User: The target is the glutamine amidotransferase type-1 domain of CTP synthase from Chlorobium phaeovibrioides.

Target sequence: TIVVCGKYTEYPDAYKSILEAFIHAGASNDVKVHVRLIGAEAAENEAYDFARELEGVHGILVAPGFGDRGIEGKVAFIRYAREQGIPFFGICLGMQCASVEFARNVCNLAEANSTEFNKRARYPVIDLMEQQKKVKEKGGTMRLGSYPCIIKEGTKANEVYGKFLINERHRHRFEFNNAYRETFEEHGMVFSGTSPNGELVEIIEIKDHPWFVAVQFHPELKSRVQAVHPLFHGFVGAAKSYAAV

Starting minibinder: SERERRLREEFFRLADEFMDKMWRRVMAYLRAMRRAGGEEQARLRAEYERQRSRLTDRFMAQLAEAERRAAQ

This is the structural model for those sequences.
Amino acid sequence: TIVVCGKYTEYPDAYKSILEAFIHAGASNDVKVHVRLIGAEAAENEAYDFARELEGVHGILVAPGFGDRGIEGKVAFIRYAREQGIPFFGICLGMQCASVEFARNVCNLAEANSTEFNKRARYPVIDLMEQQKKVKEKGGTMRLGSYPCIIKEGTKANEVYGKFLINERHRHRFEFNNAYRETFEEHGMVFSGTSPNGELVEIIEIKDHPWFVAVQFHPELKSRVQAVHPLFHGFVGAAKSYAAV
Amino acid sequence: SERERRLREEFFRLADEFMDKMWRRVMAYLRAMRRAGGEEQARLRAEYERQRSRLTDRFMAQLAEAERRAAQ
């Protein structure tokens, strides 16, 4: 069973694509994937019992979205997945929330945030790039469409893709803030994918976790029945292995 | 609220139904493709795409209707 954490009514097209990608990945792993949709805001209640609510769950995906609705709940689900060793897959906003969670709870950067959610964040680990802040045209403030990504050898991303150069679709404005890259690496974050010039973080992983991968792009948009997306294949495979334990 | 709870339950039900139906179609398609030659494969792919389109459109329509009812 895989939990999809997010506001399922915000992006019905994205959710449909994610559900289809899980069907493709289930076929490629020879398992039927069951998906539970959970609204992230439920976990913002301190009384939320993760162990009870997520009993029988073998993987957690934090879905795309915009705005600040349910962000703290998403961070809470990510923390649970990271600390419990549950396979985790973050997409777009999910990667941004995973970065915020890691900064707060692993790097001890209390109140780390994205400037999308708090423009005055003390530790703005997710922010607009300097060039983006100066651009006023509509297309210049958002990455939209297909963009290349270079994959680092010896990572989970390299293992599932089997390549060093990939192209993935983007729909976002905010990026990982490279000022924090060294600090994250010192604490065990792996930056397994970047733009070709190294300036934009595209894929992150946690070194000492069974399967924790988050991406800035939208892999669900490229998955097809005859060509399952490698990240979904790898994630479902990890969830399958987790279920066997 | 009770309206909010019912909306969540309907979305879960619709998603479960969609996943089950799509799984059956995907598995049937993949099995048929393994046995088929080139000309038959093209026909099977076209039929699969038609079935997929009908199911996904219905799913999206059902979600939109459920959301509309919750807003009333």

All structures and outcomes here are computed predictions, not measurements.

Binder Ala15, in helix 1, only grazes target Leu19 and Leu37. Should Ala15→Gly go into the affinity-maturation round?

Advisor: Yes; it is predicted to boost binding, and this variant becomes the reference, the best design so far. Gly15 lightly touches target Tyr15 and Leu19, while binder Arg8 gains target Leu37 and Gly39, and binder Phe11 gains target Pro12. Glycine's own contacts don't explain the gain, which may be indirect.

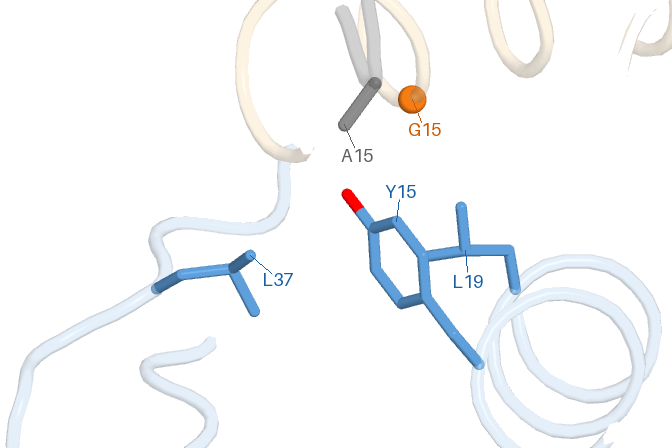
Ala15→Gly, with the old residue gray, the new one orange, and target Tyr15, Leu19 and Leu37 blue. Only one of the repeated predictions is pictured each time, with dashes for its possible hydrogen bonds; the text counts only contacts that most of the models share.

User: Binder Trp23, in helix 1, lies against target Gly26, Ala27, Val31 and Lys32. Choose one label for Trp23→Met: beneficial, detrimental, or neutral.

Advisor: Detrimental, by prediction. Methionine only brushes target Ile23, Gly26, Ala27 and Val31, and binder Tyr29 loses its hydrogen bond to target Gln226. A thin, flexible chain probably covers this patch less well than an aromatic ring.

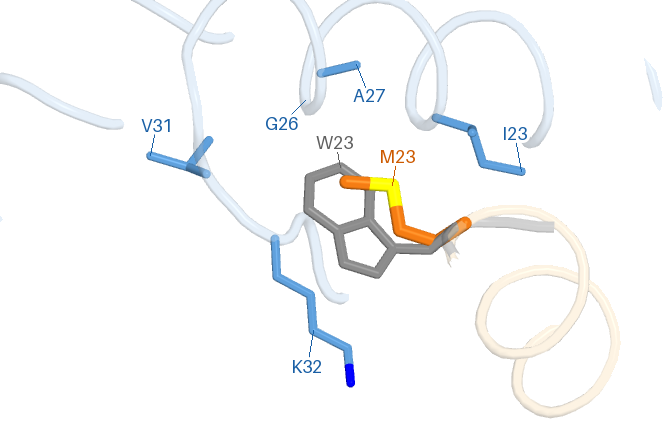
Trp23→Met beside target Ile23, Gly26, Ala27, Val31 and Lys32.

User: Binder Phe11, in helix 1, contacts target Tyr8, Thr9, Pro12 and Tyr15; binder Thr56, in helix 2, meets target Lys16. Is Phe11→Ile/Thr56→Val an upgrade?

Advisor: No, a predicted downgrade. Ile11 touches target Tyr8, Tyr15 and Leu37 but gives up Thr9, Pro12 and a backbone hydrogen bond to Tyr15. Val56 still meets target Lys16. The lost contacts may matter, but neither swap is tested alone.

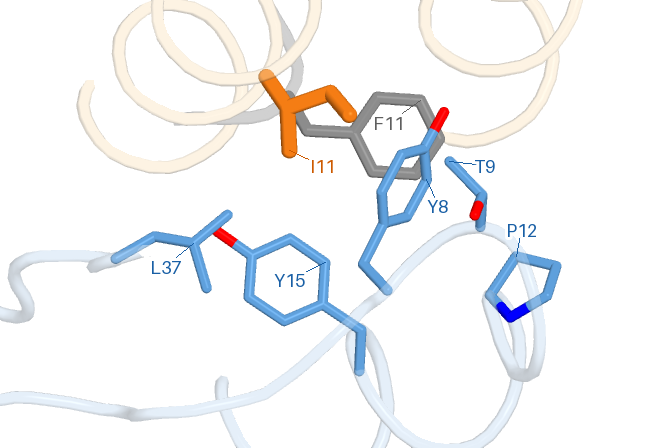
Phe11→Ile among target Tyr8, Thr9, Pro12, Tyr15 and Leu37.

User: Binder Phe12 rests on target Arg36 and Leu37, and binder Glu67, in helix 2, skims target Thr9 and Pro12. With Phe11 placed as before, should Phe11→Ile/Phe12→Gln/Glu67→Gln go forward?

Advisor: Yes; predicted binding improves slightly, making this the reference. Gln12 hydrogen-bonds to the backbone of target strand residues Val35 and Leu37, and Gln67 to that of target Tyr8. Ile11 again touches target Tyr8, Tyr15 and Leu37. The amides plausibly satisfy exposed backbone groups, though the credit can't be divided.

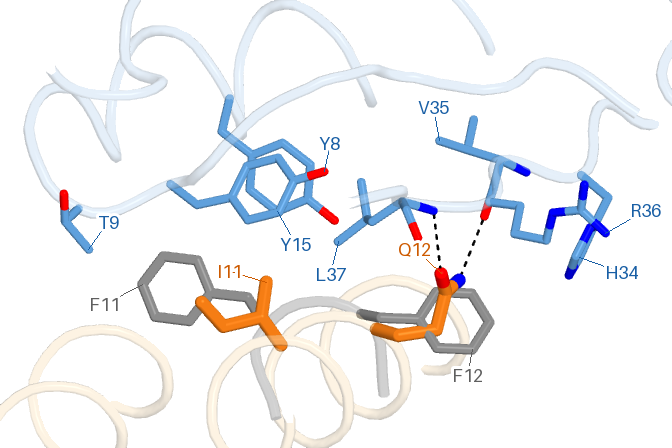
Phe11→Ile/Phe12→Gln near target Tyr8, Tyr15, Val35, Arg36 and Leu37.

User: Binder Ser1 has no stable target contact, Tyr29 sits against target Val225 and Gln226 with a hydrogen bond to the latter, and binder Thr56 meets target Lys16. Is Ser1→Gly/Tyr29→Phe/Thr56→Val beneficial, detrimental, or neutral?

Advisor: Beneficial in the predictions, so all three enter the reference. Phe29 keeps both neighbours without the hydrogen bond, and Val56 stays on target Lys16. Nonpolar packing may suffice at both sites, but the contacts don't single out a cause. Like Ile11, Val56 has now appeared in both a losing and a winning combination.

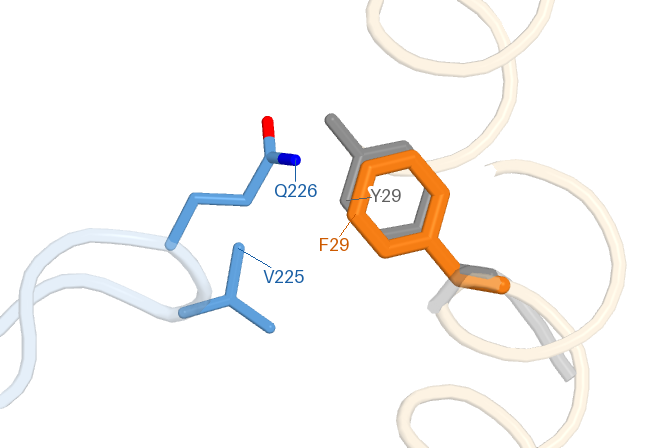
Tyr29→Phe beside target Val225 and Gln226.

User: Binder Arg8 hydrogen-bonds to target Tyr8, touches Gly39 and forms a salt bridge with Glu41. Binder Met22 contacts target Ile23, while binder Arg58 has no steady partner. Is Arg8→Ala/Met22→Leu/Arg58→Glu an upgrade?

Advisor: No, more of a predicted sidegrade, so the reference stays. Ala8 hardly reaches target Tyr8, and Leu22 meets target Glu20 and Ile23. Arginine's polar contacts look dispensable, unless the other swaps compensate.

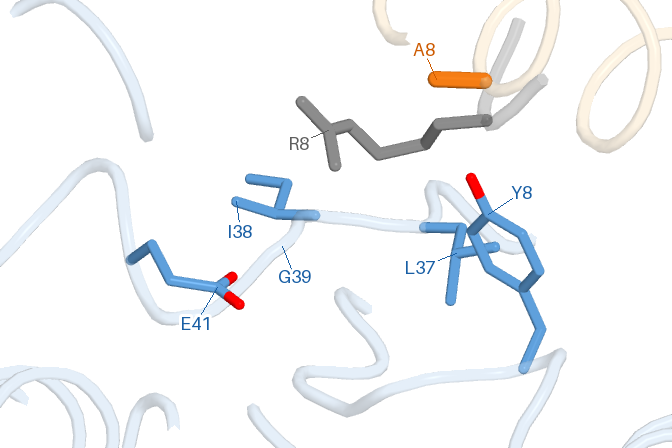
Arg8→Ala near target Tyr8, Leu37, Gly39 and Glu41.

User: Binder Met22 touches target Ile23, binder Tyr48 touches target Val225, and binder Leu63 grazes target Pro12 and Tyr15. Should Met22→Trp/Tyr48→Leu/Leu63→Tyr go into affinity maturation?

Advisor: No; it is expected to undermine binding. Trp22 adds target Val225, which Leu48 also touches, and Tyr63 hydrogen-bonds to the backbone of target Tyr8 and Thr9. However, binder Phe18 and Met60 lose target Lys16, and binder Phe59 loses target Leu19. The added bulk may disturb packing along that target helix.

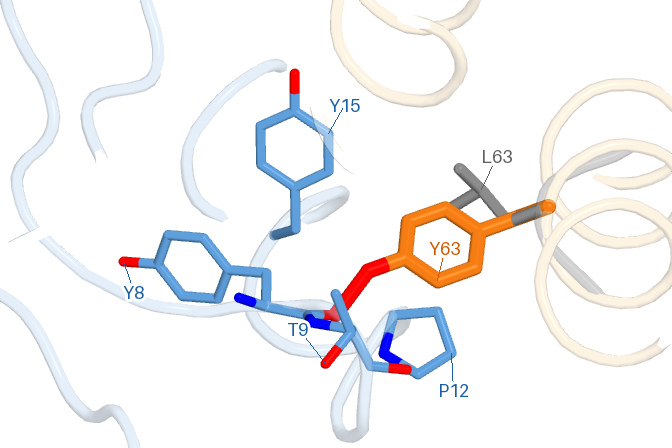
Leu63→Tyr beside target Tyr8, Thr9, Pro12 and Tyr15.

User: Binder Gly15 just brushes target Tyr15 and Leu19. Which label fits Gly15→Ile: beneficial, detrimental, or neutral?

Advisor: Neutral, as modelled, so glycine stays. Isoleucine settles against target Leu19 and Leu37, while binder Ile11 loses target Tyr15, perhaps an even trade. Since a larger residue fits, glycine's earlier gain is hard to attribute simply to relieved crowding.

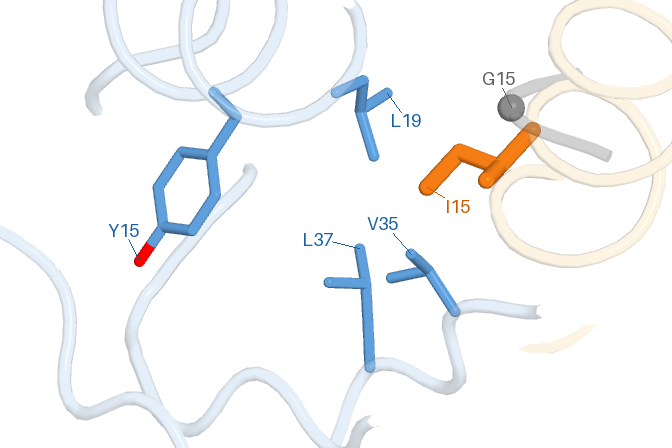
Gly15→Ile among target Tyr15, Leu19, Val35 and Leu37.

User: Binder Arg8 engages target Tyr8, Gly39 and Glu41, binder Gly15 makes little contact, and binder Arg45 hydrogen-bonds to target Gln226. Is Arg8→Thr/Gly15→Trp/Arg45→Ser an upgrade?

Advisor: No, a computed sidegrade, and it isn't kept. Thr8 retains a hydrogen bond to target Tyr8, Ser45 scarcely reaches target Gln226, and Trp15 spreads across target Val4, Tyr15, Leu19, Val35 and Leu37. Binder Ile11, Phe18 and Met19 each lose packing, so the big ring may partly displace its neighbours.

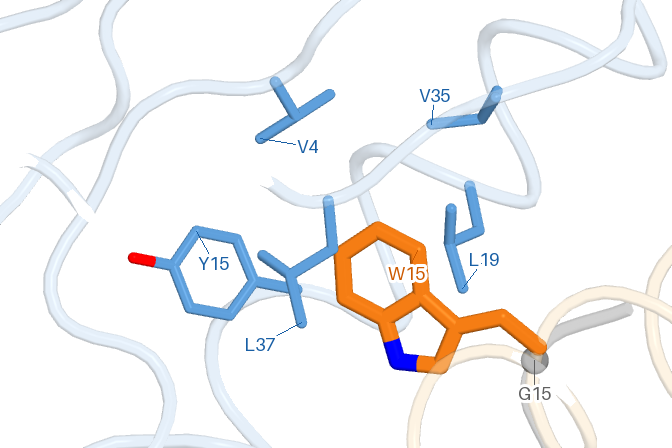
Gly15→Trp among target Val4, Tyr15, Leu19, Val35 and Leu37.

User: In helix 2, binder Met60 lies on target Pro12, Asp13 and Lys16, and binder Gln67 now hydrogen-bonds to the backbone of target Thr9. How would you label Met60→Trp/Gln67→Ile?

Advisor: Detrimental, the predictions say. Trp60 keeps the same partners, while Ile67 trades the hydrogen bond for contact with target Pro12. Binder Phe18 also loses target Lys16. Tryptophan may be too bulky here, though this pair doesn't isolate it.

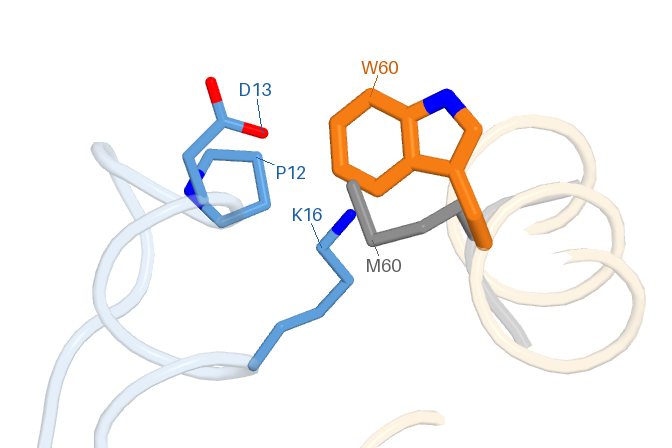
Met60→Trp beside target Pro12, Asp13 and Lys16.

User: Binder Arg8 bonds with target Tyr8 and Glu41, and binder Arg45 with target Gln226. Should Arg8→Tyr/Arg45→Tyr go forward?

Advisor: Optional; predicted binding is about the same, and the reference stands. The binder's new Tyr8 lies against target Tyr8, Leu37 and Gly39, while Tyr45 only skims target Val225 and Gln226. Added packing may offset the lost polar bonds.

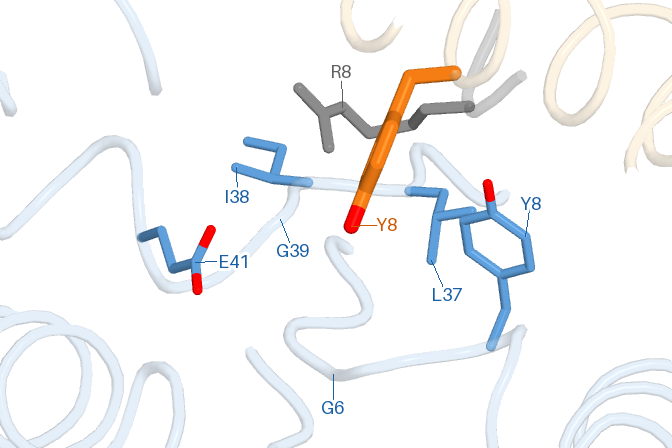
Arg8→Tyr near target Tyr8, Leu37, Gly39 and Glu41.

User: Binder Trp23 covers target Gly26, Ala27, Val31 and Lys32. Is Trp23→Tyr an upgrade?

Advisor: No, a sidegrade by prediction, so tryptophan remains. Tyrosine keeps only target Lys32, yet avoids the penalty seen with methionine. An aromatic ring against lysine's long side chain may matter more than covering the whole patch.

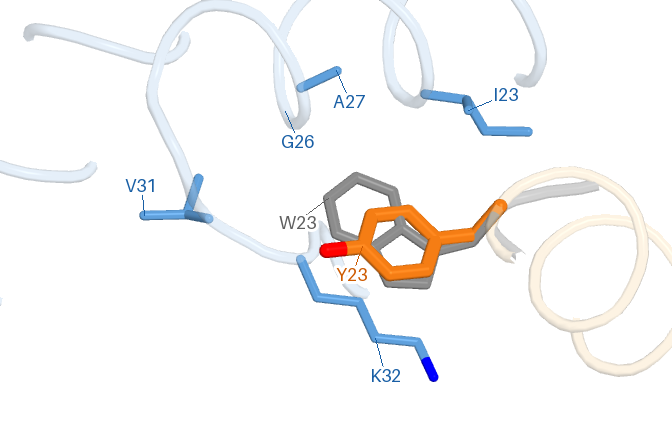
Trp23→Tyr near target Gly26, Ala27, Val31 and Lys32.

User: Binder Gln12 hydrogen-bonds to the backbone of target Val35 and Leu37. Is Gln12→Trp beneficial, detrimental, or neutral?

Advisor: Neutral, as computed, and glutamine stays. Tryptophan preserves the bond to target Val35 and leans on Arg36 and Leu37. Both side chains carry an NH donor, which may be what suits this strand.

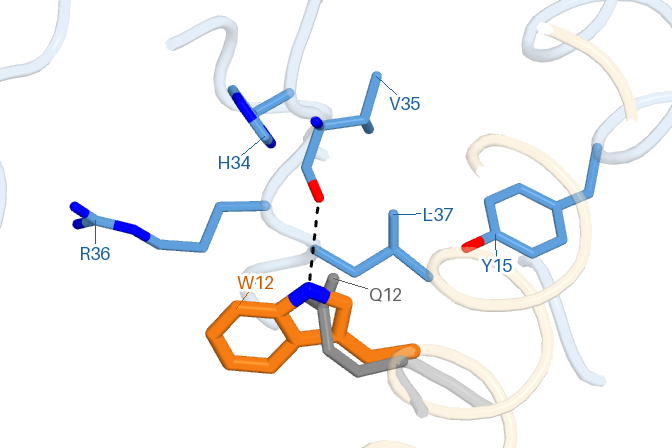
Gln12→Trp beside target His34, Val35, Arg36 and Leu37.

User: Binder Arg8 engages target Tyr8, Gly39 and Glu41, binder Gln12 bonds to that strand, and binder Trp23 covers the patch around target Ala27. Is Arg8→Val/Gln12→Tyr/Trp23→Phe an upgrade?

Advisor: No, a modelled downgrade. Val8 touches target Leu37, Tyr12 meets target Val35 and Arg36 without backbone hydrogen bonds, and Phe23 keeps target Ala27, Val31 and Lys32. Losing the strand bonds is a plausible cause, but any of these swaps could contribute.

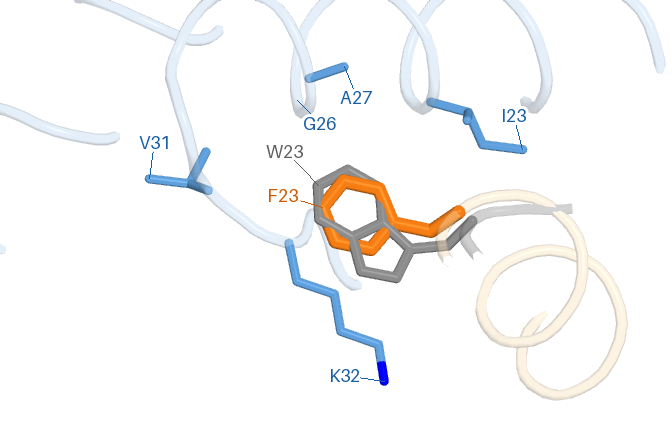
Trp23→Phe near target Gly26, Ala27, Val31 and Lys32.

User: Besides Gln12 on the target strand, the binder has Val26 against target Ile23 and Val225, and Phe29 against target Val225 and Gln226. Should Gln12→Gly/Val26→Met/Phe29→Ser go into affinity maturation?

Advisor: No; it is predicted to undermine binding severely. Gly12 loses the strand hydrogen bonds and Ser29 has no lasting target contact, although Met26 adds target Ala27. Stripping contacts from two distant parts of helix 1 probably loosens it, and glycine may also destabilize the helix. The individual costs are unresolved.

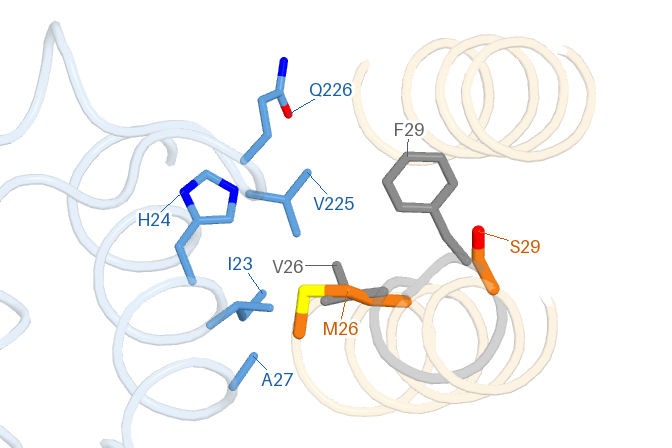
Val26→Met/Phe29→Ser near target Ile23, Ala27, Val225 and Gln226.

User: Binder Arg8 contacts target Tyr8, Gly39 and Glu41, whereas binder Ser53, in helix 2, has no regular target partner. What label does Arg8→Leu/Ser53→Ala get?

Advisor: Beneficial, though the predicted gain is slight, and it becomes the reference. Leu8 nestles against target Tyr8 and Leu37, and Ala53 stays off the interface. Leucine may suit those hydrophobic neighbours, while alanine generally favors helices; either could help.

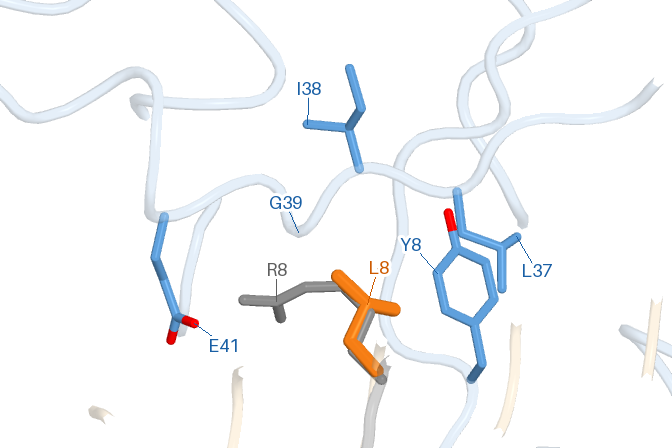
Arg8→Leu near target Tyr8, Leu37, Gly39 and Glu41.

User: Binder Ala42, in helix 2, makes no consistent target contact. Is Ala42→Glu an upgrade?

Advisor: No, a predicted sidegrade, so alanine stays. Glutamate finds no target partner either, which probably explains the indifference, although binder Gln67 loses its backbone bond to target Thr9.

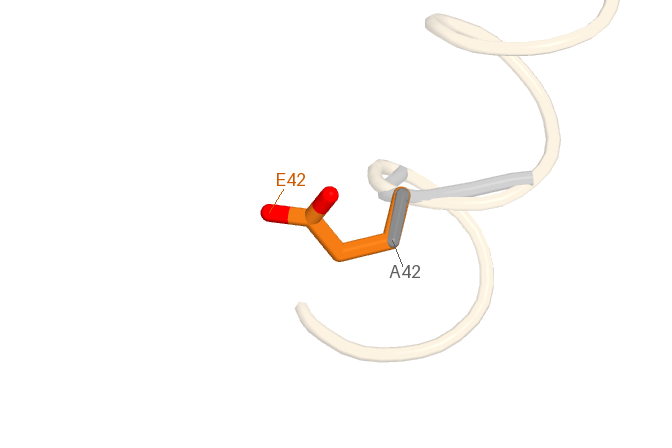
Ala42→Glu, with no target residue close enough to draw.

User: Binder Glu4 forms a salt bridge with target Arg69 but sits near the like-charged Glu41. Binder Met22 touches target Ile23, and binder Gln67 bonds to target Thr9. Should Glu4→Gln/Met22→Tyr/Gln67→Leu go forward?

Advisor: Optional; modelled binding seems unaffected, and the reference is unchanged. Gln4 sheds both the attraction and the repulsion. Tyr22 hydrogen-bonds to target Glu20 and His24, while Leu67 rests on target Thr9 and Pro12 without a hydrogen bond. Gains and losses may cancel.

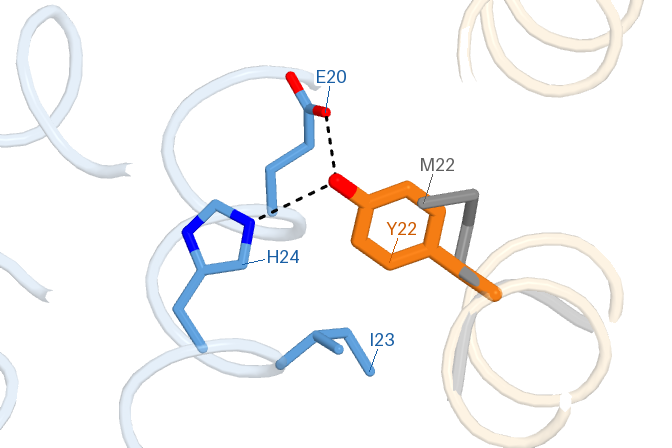
Met22→Tyr beside target Glu20, Ile23 and His24.

User: Which design comes out best, and what does this target want from a binder?

Advisor: The best design carries Ser1→Gly/Arg8→Leu/Phe11→Ile/Phe12→Gln/Ala15→Gly/Tyr29→Phe/Ser53→Ala/Thr56→Val/Glu67→Gln. It is predicted to be far better than the start, with a confidently modelled interface.

Its sequence: GERERRLLEEIQRLGDEFMDKMWRRVMAFLRAMRRAGGEEQARLRAEYERQRARLVDRFMAQLAEAQRRAAQ

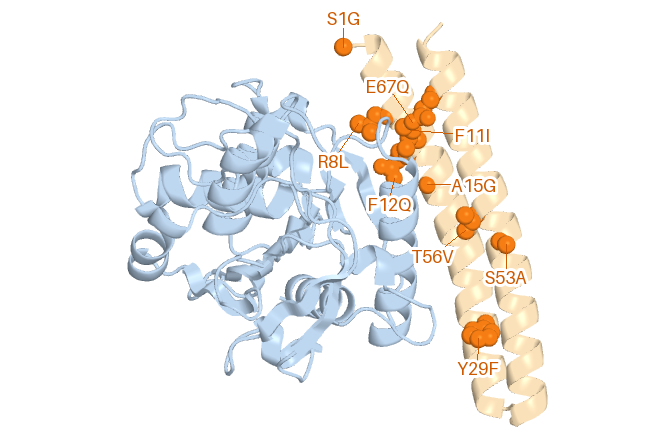
The final complex, with the target pale blue, the binder pale orange, and side chains that differ from the start as orange spheres.

The predictions favor a largely hydrophobic face along the target helix bearing Lys16, Leu19 and Ile23, supplied by binder Phe18, Met19, Met22, Val26, Val56, Phe59 and Met60. Salt bridges flank it, from binder Asp20 to target Lys32 and binder Arg52 to target Glu20, though no swap tests them.

At binder position 23, they favor tryptophan or tyrosine near target Lys32. Combined swaps suggest a hydrogen-bond donor such as glutamine or tryptophan at 12 for the target strand's backbone, and a ring such as phenylalanine at 29 against target Val225 and Gln226. Binder position 8 accepts varied side chains, including leucine, and seems not to need its salt bridge. At binder position 15, glycine beats alanine, and extra bulk brings no further predicted gain.

The predictions disfavor methionine at binder position 23 and, most strongly, the variant that shrinks 12 and 29 while enlarging 26. Tryptophan at 22 or 60 and tyrosine at 63 appear only in losing combinations, so added bulk there deserves caution, especially when it costs existing packing on target Lys16 and Leu19.